# Design review: a minibinder for a DUF86 domain-containing protein

The target is a DUF86 domain-containing protein from Campylobacterales, and the sequence used here may be a single domain of it.

Target sequence: MSNSLLCDKLQDILEAIEIVQNRTVSILTPDKFTDSDDGLVLFDSILMRLQTIGETLKSIEKSDSVFFAKFADSDIEGAIKLRDIISHHYADINPAIVFDICKNHLDQLKSKIQTMLNEACR

The site is mostly helical. One stretch runs from S74 to H89 and includes G78, A79, K81, L82 and I85. A loop carrying D92, I93 and N94 leads into a second stretch, with A96, I97, D100, I101 and H105.

Starting binder, 72 residues: MTERDRENLEEILEYYRELREEGELDADEFMDELLEEYDFSLEMVVFLLEIYQYLIDNNYDEAEERMEEELA

Predicted structure:
């Protein structure tokens, strides 16, 4: 896979993370995902973006395994596993755990992705 | 899994066994308490989603075994 495609995939991941963060900036409790129709739509959109992030990371692992191995850690492994769980159990995903991911784990993942971008997009 | 995650999971498994013995295990309350009490890595938080799926299906033995496997 060319560096151009790898760079594009990493940019797509970064954009997805930023969308999730922007959409959850004003959400203060996990109950907001389930208290209204708008909240449920938001929750579904967040799950879709988180799933896409993991799918794209898994794609990079498959196509660019040497590059991927340099950066693999608990944040990257967690994001890929999250995709697996969402794809199999989306109807029963615990909103409190998703809320915790959005509020407490995306900055670290984003920082890792930016580091990967800096190397791949040269 | 981080060393901190492993230490936390040992405590969590002990607490899980206590809740089962007391008949006080509720999936949502268990997860809420864990998220409040611990500072997890992303990998560990996602592992808790997996455990949650066992709990909502009433697969309490399987959840316990899965946690034991992770610590092994």
């Amino acid at each position: 896979m060319s560096n151009s495609l790898l760079c594009d995939k990493l940019q797509d991941i970064l954009e997805a993370i930023e969308i999730v963060q922007n959409r959850t900036v004003s959400i203060l409790t996990p109950d907001k995902f389930t208290d209204s129709d708008d909240g449920l739509v938001l929750f579904d959109s967040i799950l879709m973006r988180l799933q896409t992030i993991g799918e794209t990371l898994k794609s990079i692992e498959k196509s660019d395994s040497v590059f991927f191995a340099k950066f693999a850690d608990s944040d990257i492994e967690g994001a890929i596993k999250l995709r697996d769980i969402i794809s199999h159990h989306y109807a029963d995903i615990n909103p409190a755990i998703v809320f915790d991911i959005c509020k407490n784990h995306l900055d670290q993942l984003k920082s890792k992705i930016q580091t990967m971008l800096n190397e791949a997009c040269r | 899994m981080t060393e901190r995650d492993r230490e936390n999971l040992e405590e969590i498994l002990e607490y899980y066994r206590e809740l089962r013995e007391e008949g006080e295990l509720d999936a949502d309350e268990f997860m809420d308490e864990l998220l409040e009490e611990y500072d997890f890595s992303l990998e560990m938080v996602v592992f808790l989603l997996e455990i949650y799926q066992y709990l909502i299906d009433n697969n309490y033995d399987e959840a316990e075994e899965r946690m034991e496997e992770e610590l092994a």

The binder meets the site mainly with helix 3, from L42 to I56. M31 and L35 on its helix 2 lie against the target around I97, and the backbone of its loop residue F40 hydrogen-bonds to target H105.

All structures and outcomes here are model predictions, and none has been checked by experiment. Each candidate is built on the current lead, the best design so far, and compared with it. Substitutions are always in the binder.

## Candidate 1: E43->H and V46->S

Making E43->H and V46->S together in helix 3 is predicted to weaken binding severely. In the starting design, E43 touches target S74, and V46 sits against target G78, K81 and L82. The candidate has no reliable modelled placement, so its contacts cannot be read. A polar serine may suit the largely nonpolar patch under position 46 poorly, but the histidine could also contribute. Both substitutions are dropped.

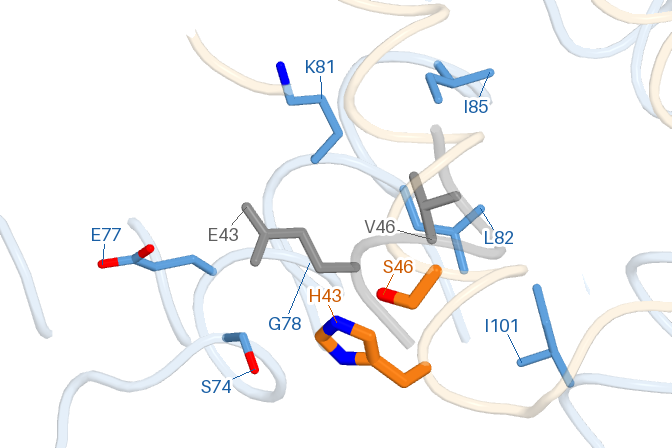
V46->S and E43->H near target S74, G78, K81 and L82, with old side chains in gray, new ones in orange and target residues in blue. These views use one predicted model apiece and draw its polar contacts as dashes; a bond that most other predictions lack is treated as absent in the text.

## Candidate 2: L42->F and Y52->H

With L42->F and Y52->H, both in helix 3, the design is predicted to bind better. L42 lies among target D75, G78, A79, I101 and H105. Phenylalanine keeps these neighbours and also reaches L82, although the backbone hydrogen bond from this position to H105 is lost. The small G78 and A79 plausibly leave room for a ring.

H52 keeps the tyrosine's contact with target N94 and adds a hydrogen bond to it. Elsewhere, binder L49 reaches N94, and binder E43 forms a backbone hydrogen bond with target S74. Either substitution could explain the predicted gain, and both pass into the current lead.

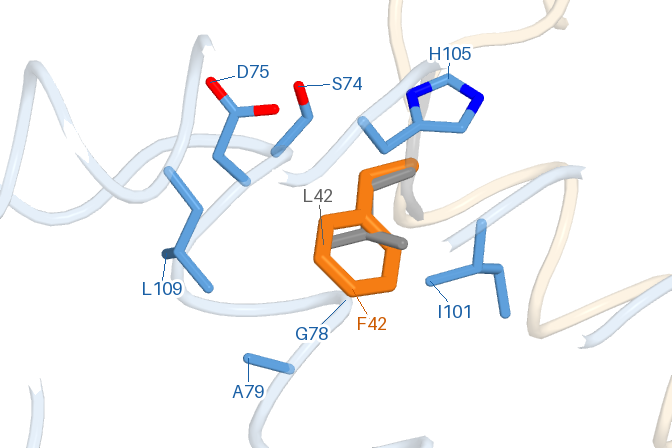
L42->F among target D75, G78, A79, I101 and H105.

## Candidate 3: V46->Y and L48->M

The helix 3 pair V46->Y and L48->M brings a large predicted loss. In the lead, V46 fits against target G78, K81 and L82, while L48 only grazes target I97. The candidate cannot be placed with confidence. A tyrosine ring may be too large where the two helices come close at G78, though the methionine's share is unknown. Neither is kept.

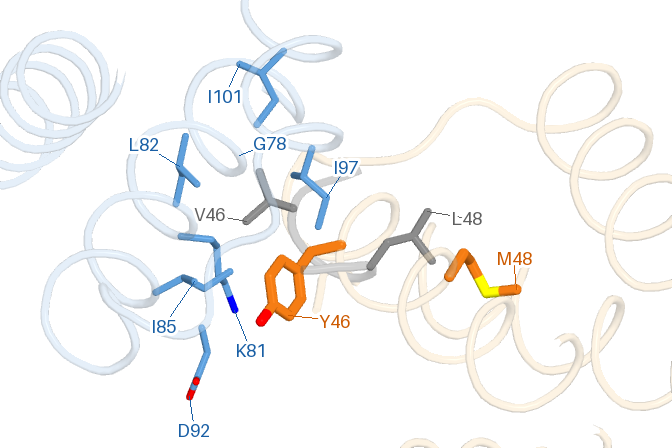
V46->Y and L48->M near target G78, K81, L82 and I97.

## Candidate 4: E43->D

E43->D leaves predicted binding about the same. The shorter acid still touches target S74 but loses the backbone hydrogen bond to it, which suggests that this bond matters little. The lead keeps E43.

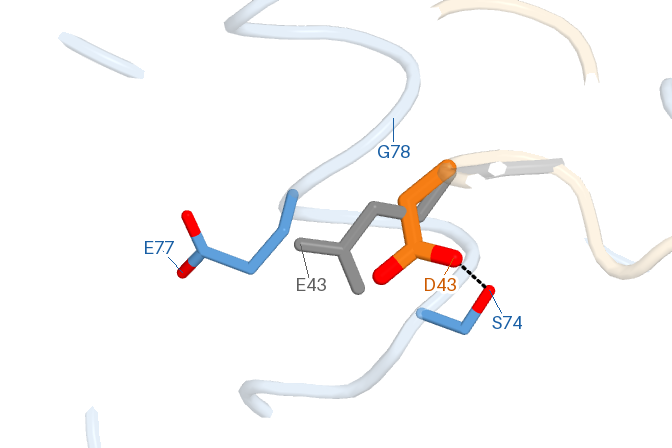
E43->D beside target S74, E77 and G78.

## Candidate 5: E22->A

No appreciable change in affinity is expected from E22->A. The position is on helix 1, and neither glutamate nor alanine makes a lasting contact with the target. The lead is unchanged.

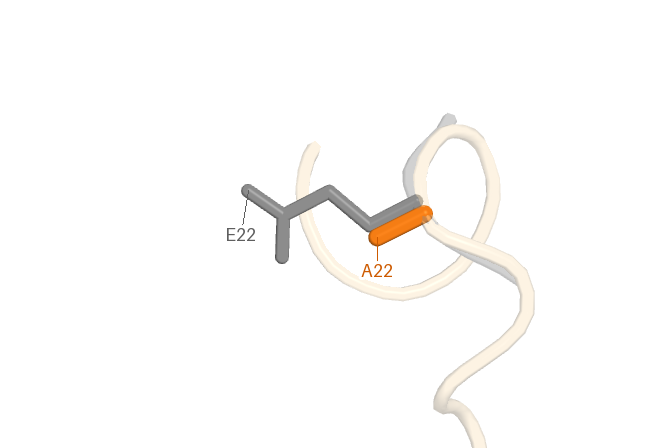
E22->A, with no target residue close enough to be drawn.

## Candidate 6: L48->E and L49->V

Combining L48->E with L49->V in helix 3 is expected to reduce affinity sharply. Glutamate at 48 skims target I97, as leucine does. L49 spans target I85, N94 and I97, whereas the shorter valine keeps the isoleucines but no longer reaches N94. Binder R66 also moves away from the like-charged target K81, which should do no harm.

These changes seem modest for so large an effect. Valine may fill the space less well and is less suited to a helix, while glutamate puts a charge near a nonpolar surface. The two are not separated, and both are discarded.

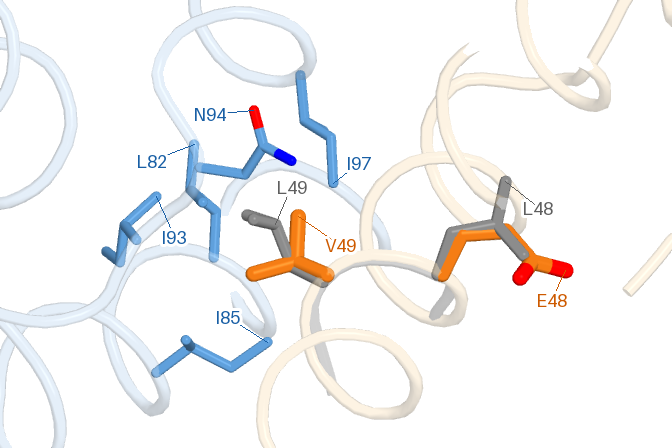
L49->V and L48->E near target I85, N94 and I97.

## Candidate 7: L35->Y and F42->G

L35->Y in helix 2 and F42->G in helix 3 are together predicted to impair binding greatly. In the lead, L35 covers target A96, I97 and D100, and F42 fills the space between the target's two helical stretches. No dependable bound arrangement emerges for the candidate. Glycine removes the ring and may loosen helix 3, and tyrosine may fit poorly in the leucine's place. The lead retains L35 and F42.

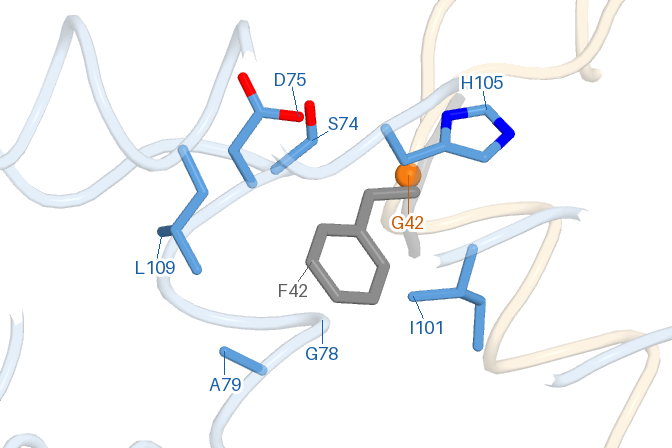
F42->G among target D75, G78, A79, I101 and H105.

## Candidate 8: V46->L and Q53->F

A design carrying V46->L and Q53->F in helix 3 is predicted to bind worse. L46 meets the same target residues as valine: G78, K81 and L82. F53 lies against target I85, H89, D92 and I93, but cannot make the glutamine's hydrogen bonds to H89 and the backbone of D92.

Binder F42 also loses touch with target D75 and L82, and the backbone bond from binder E43 to target S74 disappears. One reading is that the added bulk shifts helix 3 and unseats F42. Neither substitution is carried forward.

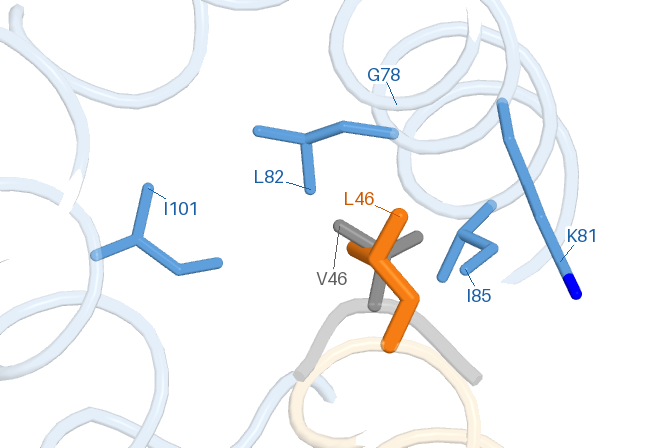
V46->L against target G78, K81 and L82.

## Candidate 9: V45->L

On its own, V45->L is predicted to strengthen binding. Valine at this helix 3 position touches target I101 and H105. Leucine keeps both and extends to I97 and D100, so the longer side chain probably covers nonpolar surface that valine leaves open.

The backbone bond from binder E43 to target S74 is lost, while binder R66 is no longer near the like-charged target K81. L45 joins F42 and H52 in the current lead.

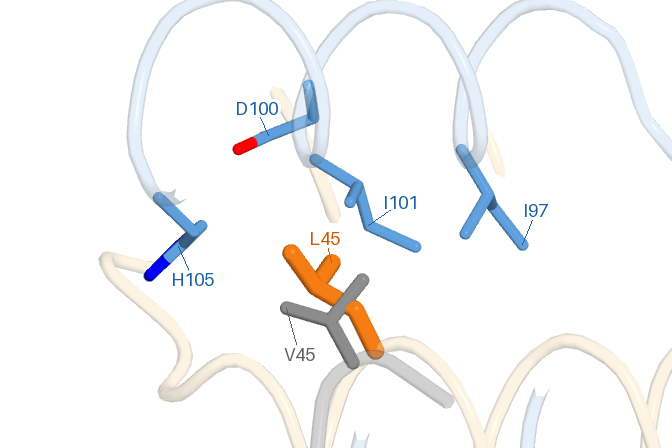
V45->L alongside target I97, D100, I101 and H105.

## Candidate 10: H52->Y

Restoring the original tyrosine with H52->Y has little effect on predicted affinity. Tyrosine still rests on target N94 but forms no hydrogen bond to it, and binder L49 loses a contact with target I93. The histidine's bond therefore appears dispensable. This points to L42->F as the likelier source of candidate 2's predicted gain, although the background now includes L45. H52 stays.

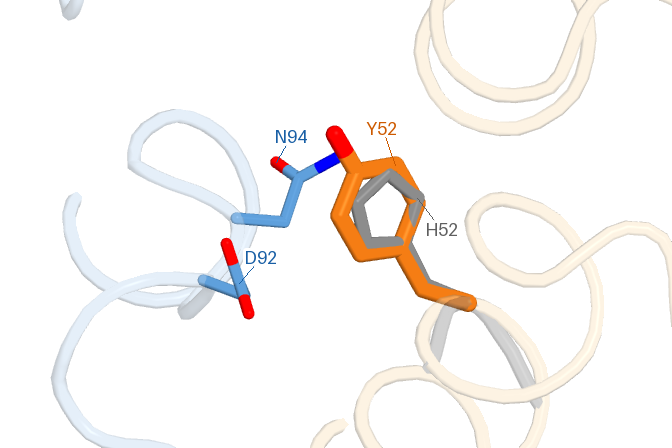
H52->Y next to target D92 and N94.

## Candidate 11: E11->G and I12->V

E11->G with I12->V is predicted to be roughly neutral for binding. Both positions lie on helix 1 and have no steady contact with the target before or after. Glycine could cost helix stability, but the comparison gives no sign of that. The pair is not adopted.

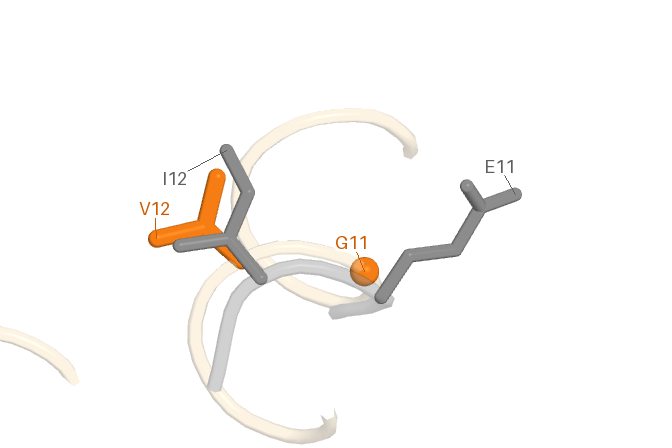
E11->G and I12->V, with no target residue within drawing range.

## Candidate 12: D32->N and F42->Y

The combination of D32->N in helix 2 and F42->Y in helix 3 is expected to reduce affinity. Position 32 only brushes target A96 with either side chain. Y42 has the same target neighbours as phenylalanine, while binder M31 loses its contact with target I97.

The added hydroxyl may be hard to accommodate near L82 and I101, or the change at 32 may disturb helix 2. The contacts do not settle which, and both substitutions are left out.

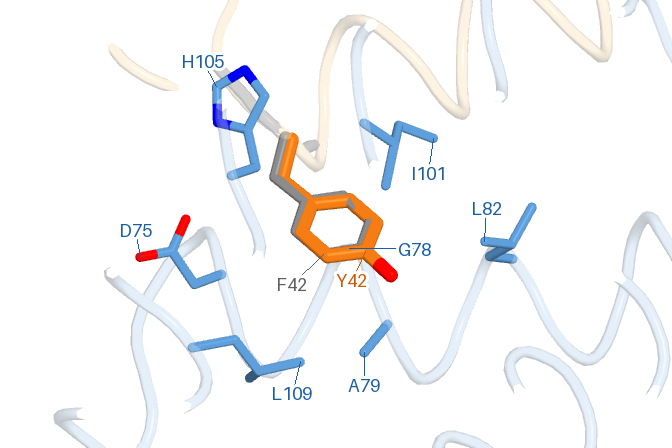
F42->Y among target G78, A79, L82, I101 and H105.

## Candidate 13: Q53->A

Predicted binding holds about level with Q53->A. Alanine still touches target H89 but gives up the hydrogen bonds to H89 and the backbone of D92. Binder H52 now bonds to that backbone instead, which may compensate, while binder D57 comes near the like-charged D92.

The glutamine's bonds thus seem replaceable, so their loss alone is unlikely to explain candidate 8. The lead keeps Q53.

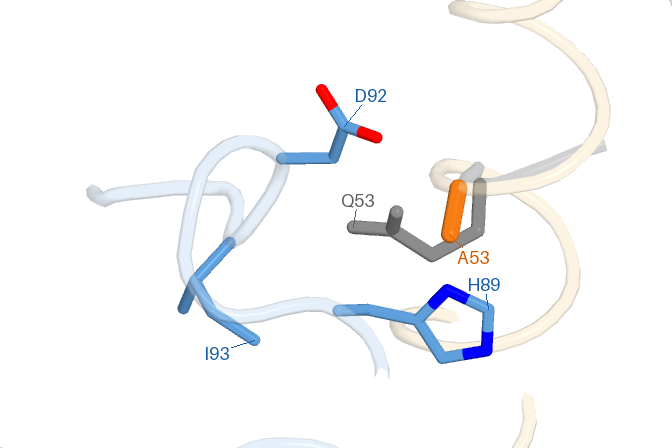
Q53->A near target H89, D92 and I93.

## Candidate 14: E43->D and V46->A

Shortening two helix 3 side chains through E43->D and V46->A gives no clear predicted gain or loss. In the current lead, E43 forms a salt bridge with target K81. Aspartate preserves it and adds contact and a backbone hydrogen bond with target S74, while binder R66 moves closer to K81.

A46 still meets target G78, K81 and L82. Alongside the serine, tyrosine and leucine candidates, this suggests that position 46 suits a small nonpolar residue, though each was paired with another substitution. The lead stays as it is.

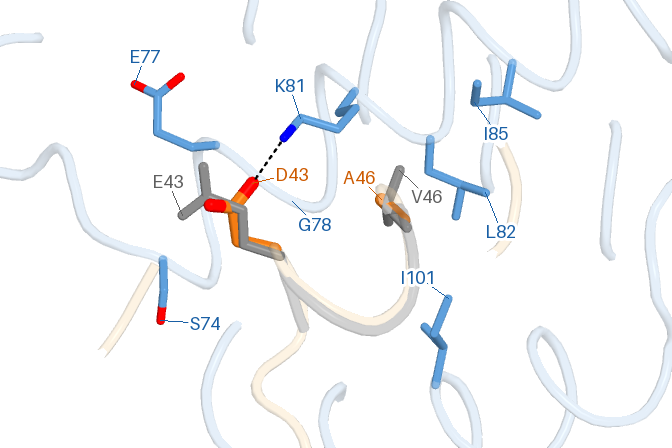
V46->A and E43->D near target S74, G78, K81 and L82.

## Candidate 15: E50->L

E50->L is expected to leave affinity much as it is. This helix 3 glutamate pairs with target K81 in the starting design, but in the current lead it merely grazes target I85. Leucine makes fuller contact with I85, perhaps too near the edge of the interface to matter. E50 is retained.

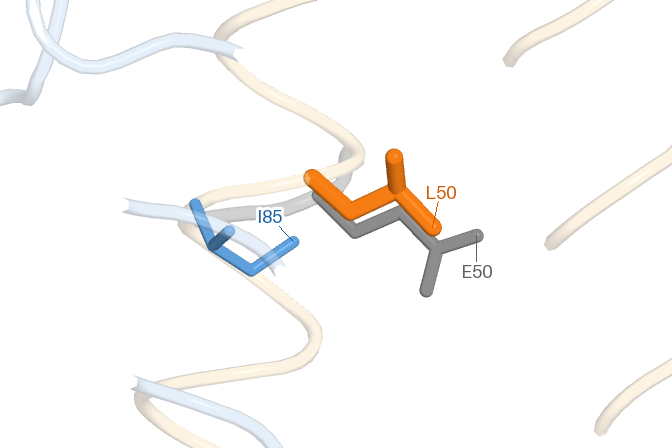
E50->L beside target I85.

## Candidate 16: L35->F and F42->L

Exchanging residue types through L35->F and F42->L is predicted to weaken binding by a wide margin. On helix 2, F35 keeps target I97 but loses A96 and D100, and binder M31 comes away from I97. On helix 3, L42 falls short of target L82. Binder V46 also loses target G78, the salt bridge from binder E43 to target K81 breaks, and binder R66 approaches K81.

Both helices appear to sit less well, and the effect cannot be assigned to one substitution. Neither is kept.

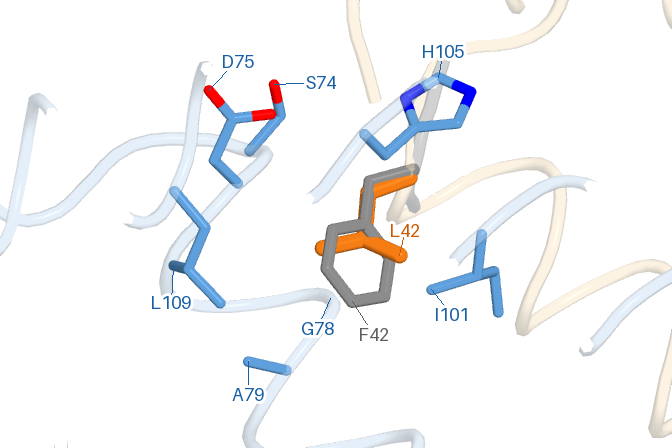
F42->L among target D75, G78, A79, I101 and H105.

## The final design

The best design overall is candidate 9, which carries L42->F, V45->L and Y52->H. It is predicted to bind far better than the starting design, and its interface is modelled with confidence.

Final sequence: MTERDRENLEEILEYYRELREEGELDADEFMDELLEEYDFSFEMLVFLLEIHQYLIDNNYDEAEERMEEELA

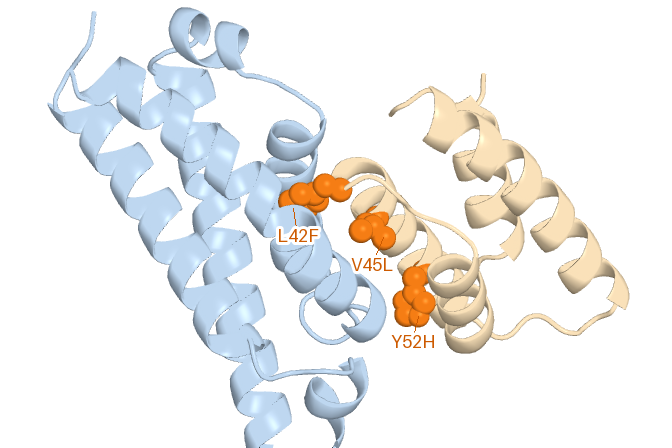
The final complex, with the target in pale blue, the binder in pale orange and the side chains that differ from the start as orange spheres.

## What this target wants from a binder

The predictions favor a helix with a closely fitted nonpolar face, carried by binder positions 42, 45, 46 and 49. They prefer phenylalanine at 42, over target G78 and A79 and reaching L82, and leucine at 45, along target I97, I101 and H105. Position 46 appears to need a small nonpolar residue, valine or alanine, opposite target G78. Leucine is the supported choice at 49, between target I85 and I97, and at 35, where it joins M31 in seating helix 2.

The predictions are more permissive around this core. Either acid serves at 43 near target K81, and histidine or tyrosine at 52 beside N94. Position 53 accepts glutamine or alanine, and 50 accepts glutamate or leucine. The substitutions tried on helix 1 make little difference.

They argue against aromatic residues at 35, glycine or tyrosine at 42, polar or larger residues at 46, phenylalanine at 53, and glutamate at 48 with valine at 49. These cautions all come from paired substitutions, so they are less certain for any single position than the predicted benefit of leucine at 45.